Mutating a nanobody against a tetratricopeptide repeat protein

A phenylalanine on one of the target's helices is the landmark of this site, with the starting nanobody's framework and all three CDR loops gathered around it. The target is a tetratricopeptide repeat protein from Bacteroidota, possibly just one domain of it. All structures and binding effects described here are computed, and none has been measured.

Target sequence: MASFERIEQIKTFLEKTPEDAFLNYALAIEYIALNKDDEAKSIFVKLIEVQPDYFATYYHLAKLYEREANDSKAIATYEAGINVTKRLGEKHALSELSAALEELTF

Starting nanobody: QVKLEESGGGLVQAGGSLRLSCAASGRTSTLGAAGWFRQTPGKERELVAAILGGDSNTHYADSVKGRFTISRDNAKSTVYLQMNSLKPEDTAVYYCAANIFSEPYFYWGPGTQVTVSS

This is the structural model for those sequences.
């Protein structure tokens, strides 16, 4: 299935359940794959507001801030994700977020 | 390259149970989000169950709530759908979708048929 077809299918699901965190996350990931960074960023910012404990969002949003050379927002976003993953005991995700932050700030 | 493969489908009597598996093959670290969809001929796919990040953040369609359980085994890079109290209206092709935590790509499986006879 081509990426545009997947996006349209996800959007169709979202018509019925527009706040679904999984579907919004999936849509944002598809936008990243198409280099539609502004669309993905808008979704991830909203997703953090409504589902702050979904820690994968922080990784991808921080990477988007890095791509636009906004290192201060990228650092803040990684730090937020690190705090969430520590609280939740998510050791692998914590390690990945920490490594990305260290790579950016070394 | 990561590929998803569903298994565990088949024919079952109404009231019965099936367990679907969706295994990611290739080099993977941790599954991020994963979900199960289903599609009946002539209808659009619907999201049946999803698991976000850790094991405690799940979502279910109203039609399967209390009957289906999504879970995952990170060591095996596998997502499961336990389907209990099956009804003929659960007959569909079931598809899994998942991403790997740090990857900007969602993987979609080819699907497995579930048929529930009355």
């Amino acid at each position: 299935m081509a990426s545009f077809e997947r996006i349209e299918q996800i959007k169709t699901f979202l018509e019925k359940t527009p706040e679904d965190a999984f579907l919004n996350y999936a849509l944002a990931i598809e936008y990243i794959a198409l280099n539609k960074d502004d669309e993905a960023k808008s979704i991830f910012v909203k997703l953090i507001e409504v589902q702050p404990d979904y820690f994968a969002t922080y990784y991808h949003l921080a990477k988007l801030y890095e791509r636009e050379a906004n290192d201060s927002k990228a650092i803040a976003t990684y730090e937020a994700g690190i705090n969430v993953t520590k609280r939740l005991g998510e050791k692998h995700a914590l390690s990945e977020l920490s490594a990305a932050l260290e790579e950016l700030t070394f | 390259q990561v590929k998803l493969e569903e298994s565990g489908g088949g024919l079952v009597q109404a009231g019965g149970s099936l367990r679907l598996s969706c295994a990611a093959s290739g080099r993977t670290s941790t599954l991020g989000a994963a979900g199960w969809f289903r599609q009946t001929p002539g209808k659009e796919r619907e999201l049946v169950a999803a698991i976000l990040g850790g094991d405690s953040n799940t979502h279910y369609a109203d039609s399967v709530k209390g009957r289906f359980t999504i879970s995952r085994d990170n060591a095996k890079s596998t997502v499961y759908l336990q389907m209990n109290s099956l009804k003929p209206e659960d007959t569909a092709v079931y598809y899994c979708a998942a991403n790997i935590f740090s990857e900007p790509y969602f993987y979609w499986g080819p699907g497995t048929q579930v048929t529930v006879s009355s």

The phenylalanine is target Phe22. Numbering is sequential along each chain, with no antibody scheme applied. Mutations are always in the binder, and each mutant is built on and compared with the template, meaning the best design so far.

1. L52K/G53A/F106Y alters CDR2 and CDR3. Binder Leu52 rests on target Ala21, Phe22 and Tyr54, Gly53 grazes Tyr54 and Phe55, and Phe106 lies against Phe22, Tyr25, Ala26 and Ile29. Under these mutations, predicted affinity goes down sharply. No reliable pose emerges, so there are no contacts to read. A charge and a hydroxyl in two largely nonpolar patches are plausible causes.

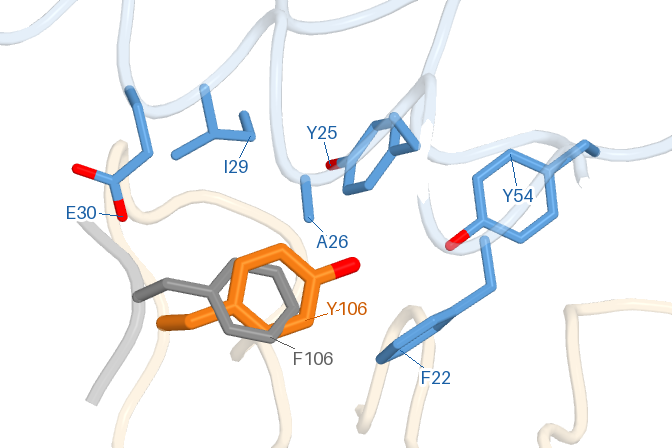
F106Y beside target Phe22, Tyr25, Ala26 and Ile29, with the old side chain gray, the new one orange and target residues blue. In every panel, a dashed line is a polar contact in that particular model; a bond that most other predictions lack is treated as absent in the text.

2. L52I/F106L revisits binder Leu52 and Phe106, which both touch target Phe22. Compared with the template, this mutant is predicted to have reduced affinity. Ile52 keeps target Phe22 and Tyr54 but loses Ala21, while Leu106 packs only on Ala26. Both replacements are hydrophobic, which suggests that shape and reach matter too.

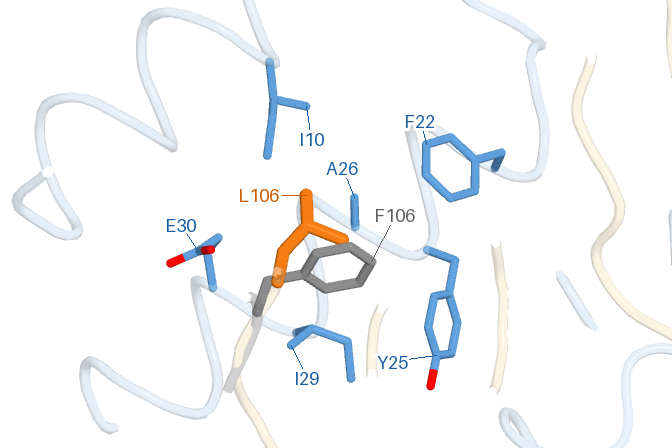
F106L with target Phe22, Tyr25, Ala26 and Ile29.

3. T30S/G54S changes binder Thr30, which leans on target His92, and Gly54, which brushes Phe55 and Glu90. The prediction is that the binder holds the target about as well as before. Ser30 still meets His92, Ser54 only skims Glu90, and binder Arg72 forms a salt bridge with that glutamate, to no evident benefit. The starting design remains the template.

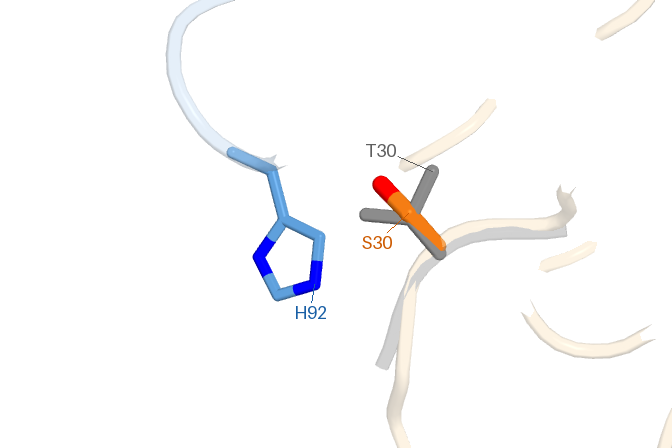
T30S next to target His92.

4. N57I/S102T replaces binder Asn57, hardly in contact with target Gln51, and Ser102, which packs on Tyr59 and hydrogen-bonds to Glu96. With this pair, the binder is expected to bind more avidly, and it becomes the template. Ile57 settles on target Asp53 and Tyr54, while Thr102 packs against Tyr59 and Glu96 without the hydrogen bond. Added nonpolar contact probably helps, though either mutation could be responsible.

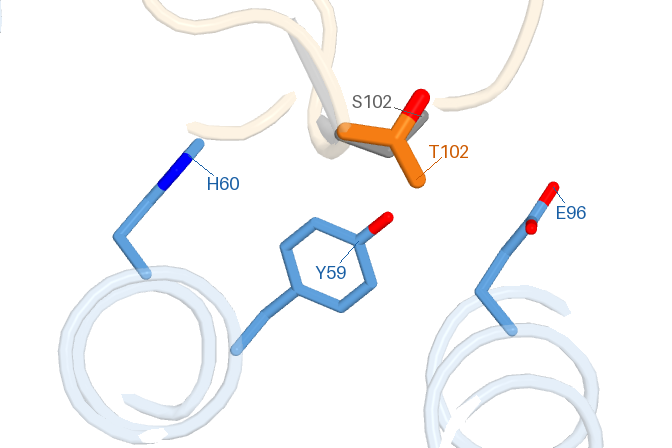
S102T with target Tyr59, His60 and Glu96.

5. G35I/A50F enlarges two small binder residues facing target Phe22, which Gly35 grazes and Ala50 packs against. When you put these in, predicted affinity falls. Both new side chains contact Phe22, but binder Phe37 loses target Phe22 and Leu23, and binder Ala33 loses Tyr25. The bulk seems to push the neighbors away, and fresh contacts with target Gln9 and Phe55 do not compensate.

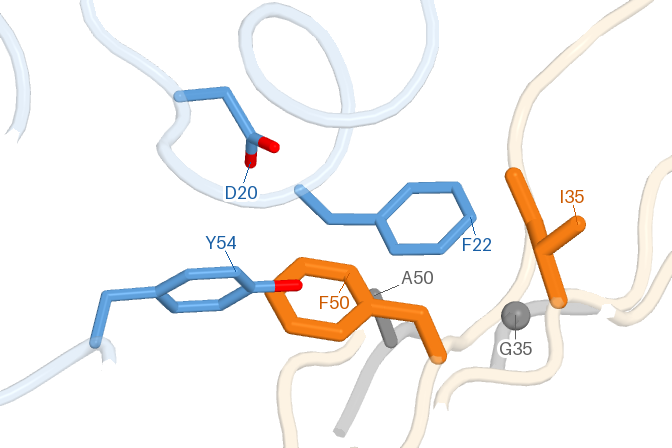
A50F/G35I with target Asp20, Phe22 and Tyr54.

6. G53V/G54R replaces two CDR2 glycines. In this template, binder Gly53 skims target Tyr54, Phe55 and Glu90, and the Gly54 backbone hydrogen-bonds to Glu90. Under these mutations, computed affinity holds roughly steady. Val53 packs on both rings and Arg54 makes a salt bridge with Glu90, but other binder residues let go of target Ala21, Leu23 and Asp53. Gains and losses may cancel, and the template stays.

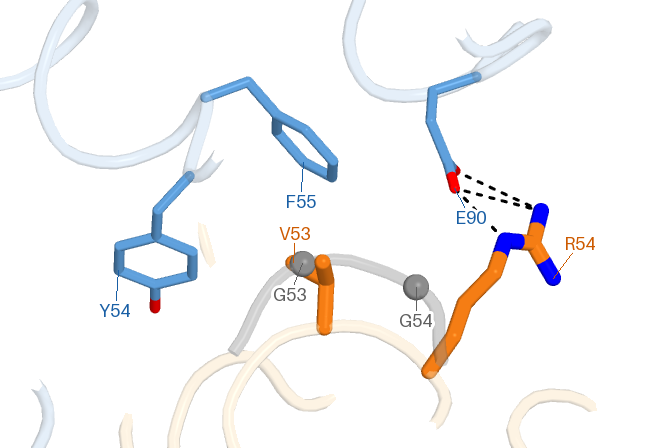
G54R/G53V with target Tyr54, Phe55 and Glu90.

7. G54A/F101G/P104D changes binder Gly54, bonded to target Glu90; Pro104, resting on Ile32; and Phe101, whose ring sits among Phe55, Ala56, Tyr59, Ala93 and Glu96 while its backbone bonds to His60. The combination is predicted to reduce affinity. Ala54 loses its bond and Gly101 makes only glancing contact. Asp104 keeps Ile32 and gains a hydrogen bond to His60, probably poor compensation for an emptied pocket.

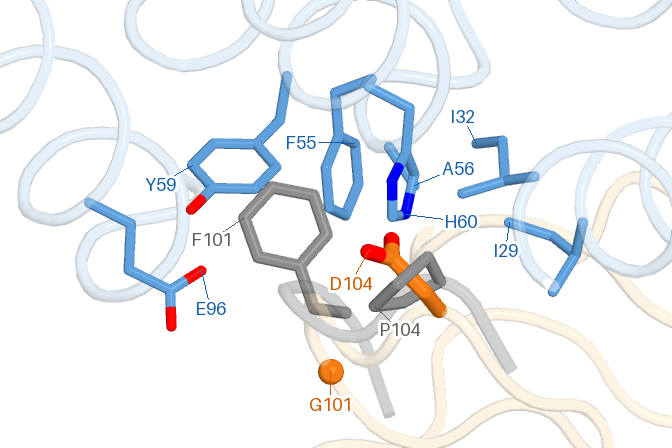
F101G/P104D with target Ile32, Phe55, Tyr59, His60 and Glu96.

8. T30S/G54S returns, now on the template carrying N57I/S102T, where binder Thr30 only grazes target His92 and Gly54 bonds to Glu90. Here the prediction is better binding, and the mutant becomes the template. Ser30 packs on His92, Ser54 keeps the backbone bond, and binder Ser56 adds a hydrogen bond to Glu90. Binder Leu52 shifts from target Ala21 and Phe22 to Phe55 and Ala56. The same pair was neutral earlier, so its value seems to depend on the surrounding residues.

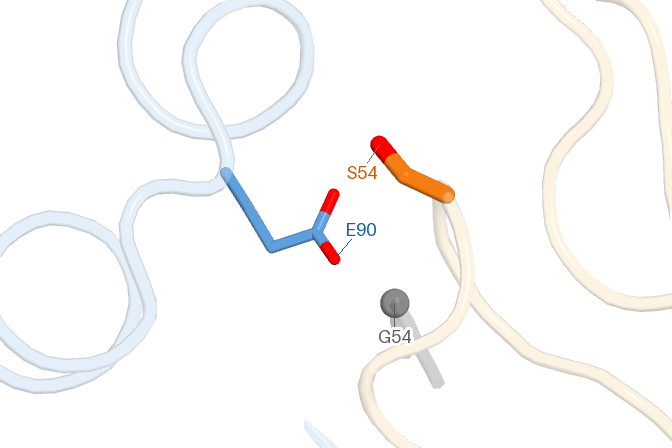
G54S beside target Glu90.

9. F101L/Y105L swaps two CDR3 aromatics for leucine: binder Phe101, in the pocket beside target Tyr59, and Tyr105, on target Ala33. With these changes, the binder is expected to bind less avidly. Leu101 retains most of the pocket but misses Tyr59, and Leu105 scarcely reaches target Ile29 and Ala33. Binder Ser54 also loses its bond to Glu90. The leucines probably cover too little of what the rings covered.

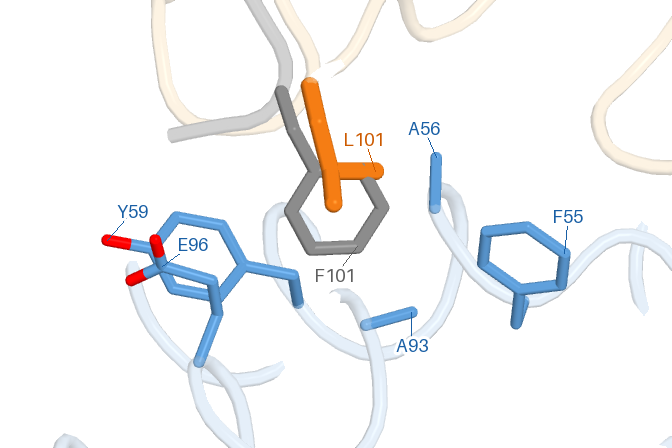
F101L with target Phe55, Ala56, Tyr59, Ala93 and Glu96.

10. N99G/F106W changes binder Asn99, which packs on and hydrogen-bonds to target Tyr25, and Phe106, on the same helix. When you put these in, modelled affinity falls. Gly99 makes no lasting contact, and Trp106 keeps target Phe22, Tyr25 and Ala26 but loses Ile29. The missing hydrogen bond or a poorer fit of the larger ring could each explain it.

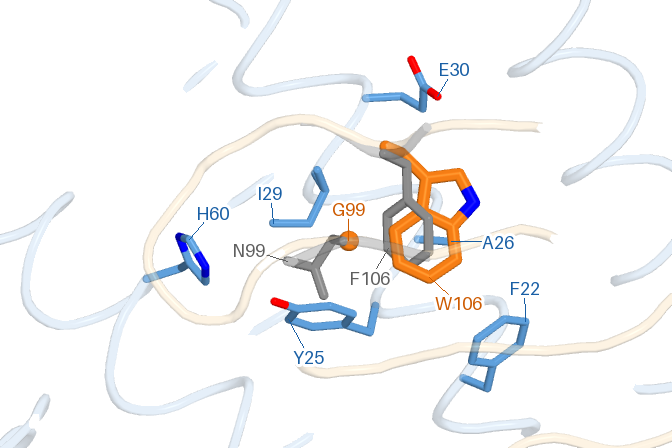
F106W/N99G with target Phe22, Tyr25, Ala26 and Ile29.

11. A34G/T102Y alters binder Ala34, at the fringe of target Phe22, and Thr102, against Tyr59 and Glu96. Under these mutations, predicted affinity goes down. The new residues keep the same partners, so local contacts explain little. Farther off, binder Leu52 slides back toward target Ala21 and Phe22, and Ser54 loses its bond to Glu90, which may be part of the cost.

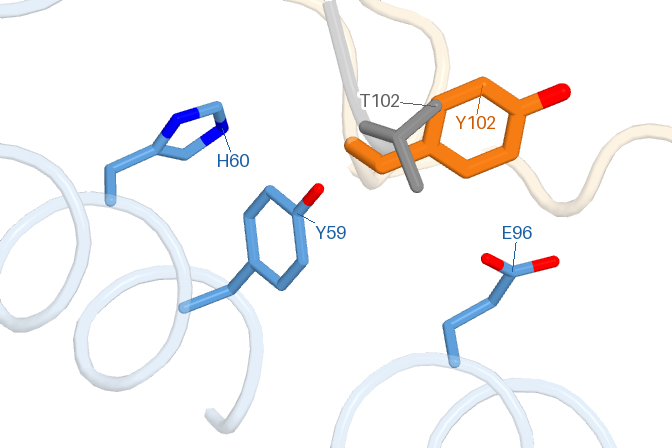
T102Y with target Tyr59, His60 and Glu96.

12. S30G/G53K/T102M replaces binder Ser30, on target His92; Gly53, just touching Phe55 and Glu90; and Thr102, on Tyr59 and Glu96. This set is predicted to reduce affinity greatly. Gly30 leaves the target, Lys53 lies on Tyr54 and Phe55, and Met102 keeps the threonine's partners. Binder Leu52 again slips back and the Ser54 bond disappears. Several small disruptions may be adding up.

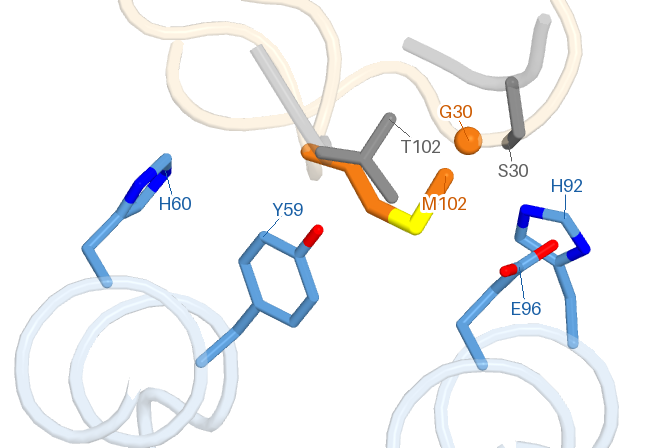
T102M/S30G with target Tyr59, His92 and Glu96.

13. G35R/S56K/N99R puts basic side chains in place of binder Gly35, close to target Phe22, and Ser56 and Asn99, hydrogen-bonded to Glu90 and Tyr25 respectively. The prediction is far worse binding, with no dependable pose. Although the target is acidic overall, the arginines would face aromatic residues at close quarters, where I suspect there is neither room nor a countercharge.

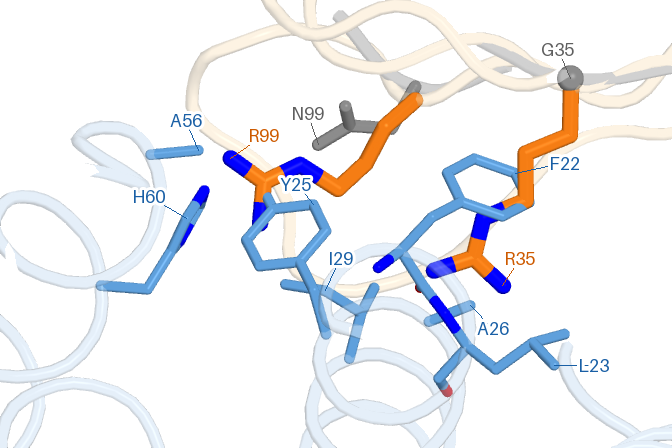
N99R/G35R laid onto the earlier design's pose, with target Phe22, Leu23, Tyr25 and Ala26.

14. S30D/F106V changes binder Ser30, on target His92, and Phe106, spanning Phe22, Tyr25, Ala26 and Ile29. With this pair, the binder is expected to bind less avidly. Asp30 still meets His92, whereas Val106 holds only Ala26 and Ile29. As with leucine at this position, contact with both target rings is gone, which is the likelier cause.

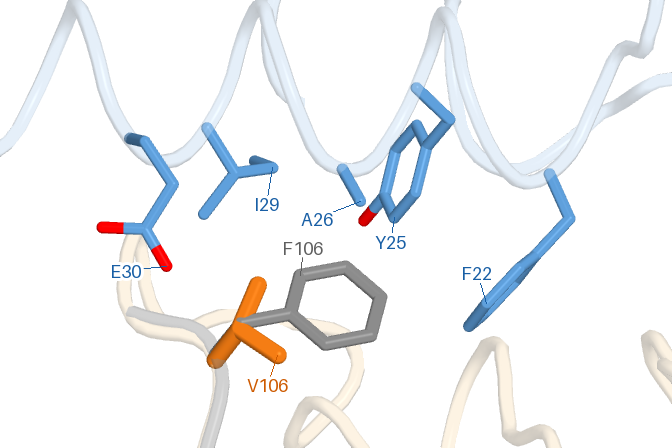
F106V with target Phe22, Tyr25, Ala26 and Ile29.

15. G35S/T58I/I100M changes binder Gly35, which grazes target Phe22, along with Thr58 and Ile100, neither in steady contact with the target. When you put these in, predicted affinity rises, and the mutant becomes the template. Ser35 packs on Phe22, and binder Ser56 now packs on Glu90 too. Serine may fill a gap too tight for isoleucine or arginine. Ile58 and Met100 remain off the target, but indirect effects cannot be excluded.

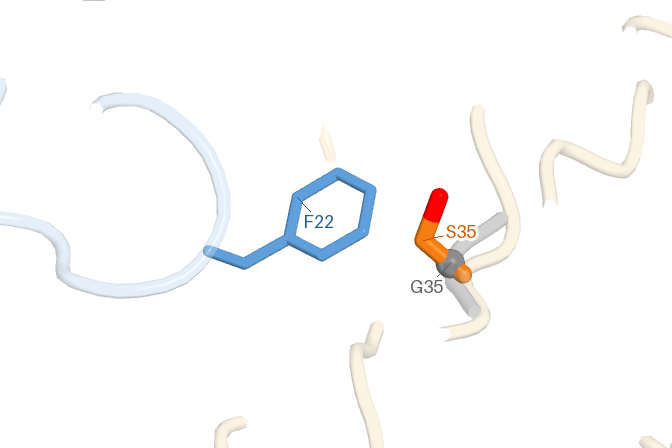
G35S beside target Phe22.

16. S30P/L52I alters binder Ser30, now only brushing target His92 and Glu96, and Leu52, on Tyr54, Phe55 and Ala56. Under these mutations, computed affinity drops steeply. Pro30 packs on His92 and Ile52 keeps the leucine's partners, but binder Ile57 loses target Phe55 and binder His59 loses its hydrogen bond to Asp20. Proline's rigidity or isoleucine's branching might distort the loops, though the contacts hardly explain so large a drop.

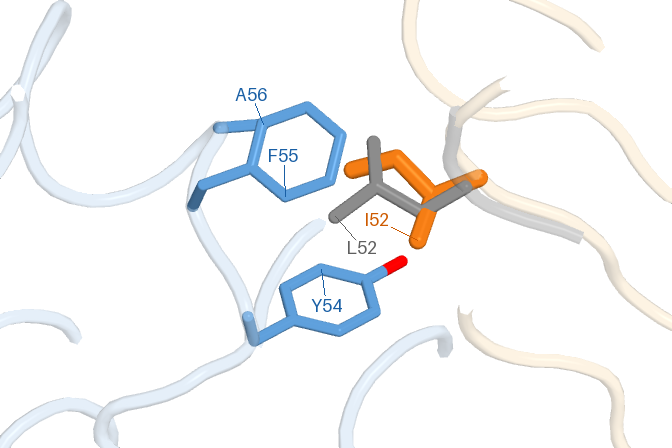
L52I with target Tyr54, Phe55 and Ala56.

17. L52V/H59F/F101W replaces binder Leu52, on target Tyr54, Phe55 and Ala56; His59, bonded to Asp20; and Phe101, in its pocket. Compared with the template, the mutant is predicted to have much lower affinity. Val52 loses Ala56, Phe59 cannot hydrogen-bond to Asp20, and Trp101 trades target Tyr59 for His92. Each gives up an existing interaction, and each may contribute.

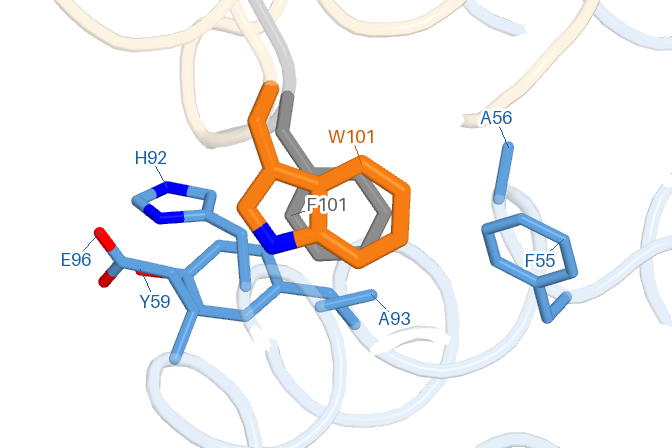
F101W with target Phe55, Tyr59, His92 and Glu96.

18. F101W/T102I/P104Q reworks CDR3, where binder Phe101 and Thr102 share target Tyr59 and Glu96, and Pro104 rests on Ile32. The prediction is worse binding. Ile102 keeps its partners, and Gln104 retains Ile32 while adding hydrogen bonds to target His60 and Arg67, but Trp101 again misses Tyr59. The new bonds apparently cannot offset a changed pocket fit or the loss of proline's hold on the loop.

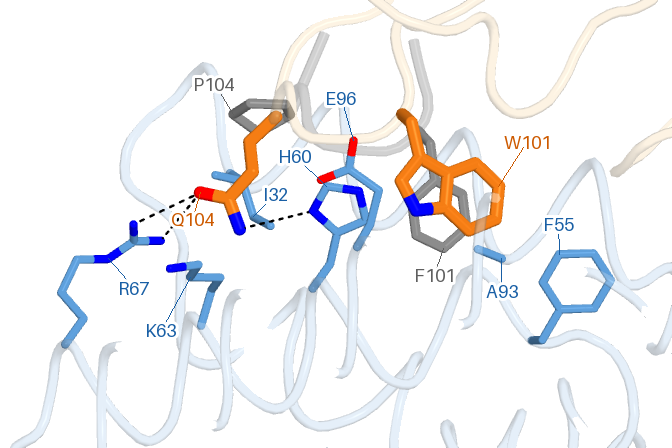
F101W/P104Q with target Ile32, Phe55, His60 and Arg67.

19. S56G/F106E changes binder Ser56, which packs on and bonds to target Glu90, and Phe106, against the Phe22 helix. With these mutations, the binder is expected to bind far less avidly. Gly56 loses contact, and Glu106 merely skims its surroundings. A carboxylate is probably ill suited to this nonpolar patch, especially with target Glu30 nearby.

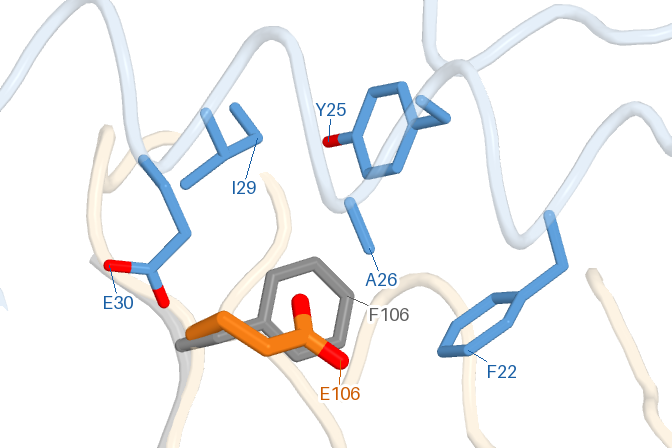
F106E with target Phe22, Ala26, Ile29 and Glu30.

The best design overall is mutant 15, carrying T30S/G35S/G54S/N57I/T58I/I100M/S102T. It is predicted to bind far better than the starting nanobody, with a confidently modelled interface.

Final sequence: QVKLEESGGGLVQAGGSLRLSCAASGRTSSLGAASWFRQTPGKERELVAAILGSDSIIHYADSVKGRFTISRDNAKSTVYLQMNSLKPEDTAVYYCAANMFTEPYFYWGPGTQVTVSS

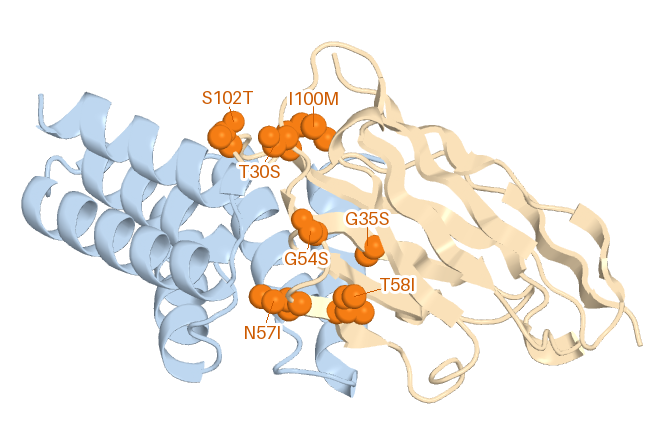
The whole final complex, with the target pale blue, the binder pale orange and side chains that differ from the start as orange spheres.

What this target wants has to be inferred from combinations, since no mutation was tested alone. The predictions favor keeping phenylalanine at binder positions 101 and 106. The first fills the pocket of target Phe55, Ala56, Tyr59, Ala93 and Glu96, and the second spans Phe22, Tyr25, Ala26 and Ile29. Around target Phe22, they favor small side chains at binder positions 35 and 50, serine and alanine, which leave room for framework Phe37 and Leu47. Over target Tyr54 and Phe55, the best design uses leucine at position 52 and isoleucine at 57, while a compact threonine at 102 suits target Tyr59 and Glu96.

The favored polar contacts come from uncharged binder residues: Ser54 and Ser56 to target Glu90, His59 to Asp20, and Asn99 to Tyr25. The predictions argue against resizing the two CDR3 phenylalanines, replacing Leu52 even with a close relative, crowding target Phe22, putting charges against the aromatic patches, or trading good packing for an extra hydrogen bond.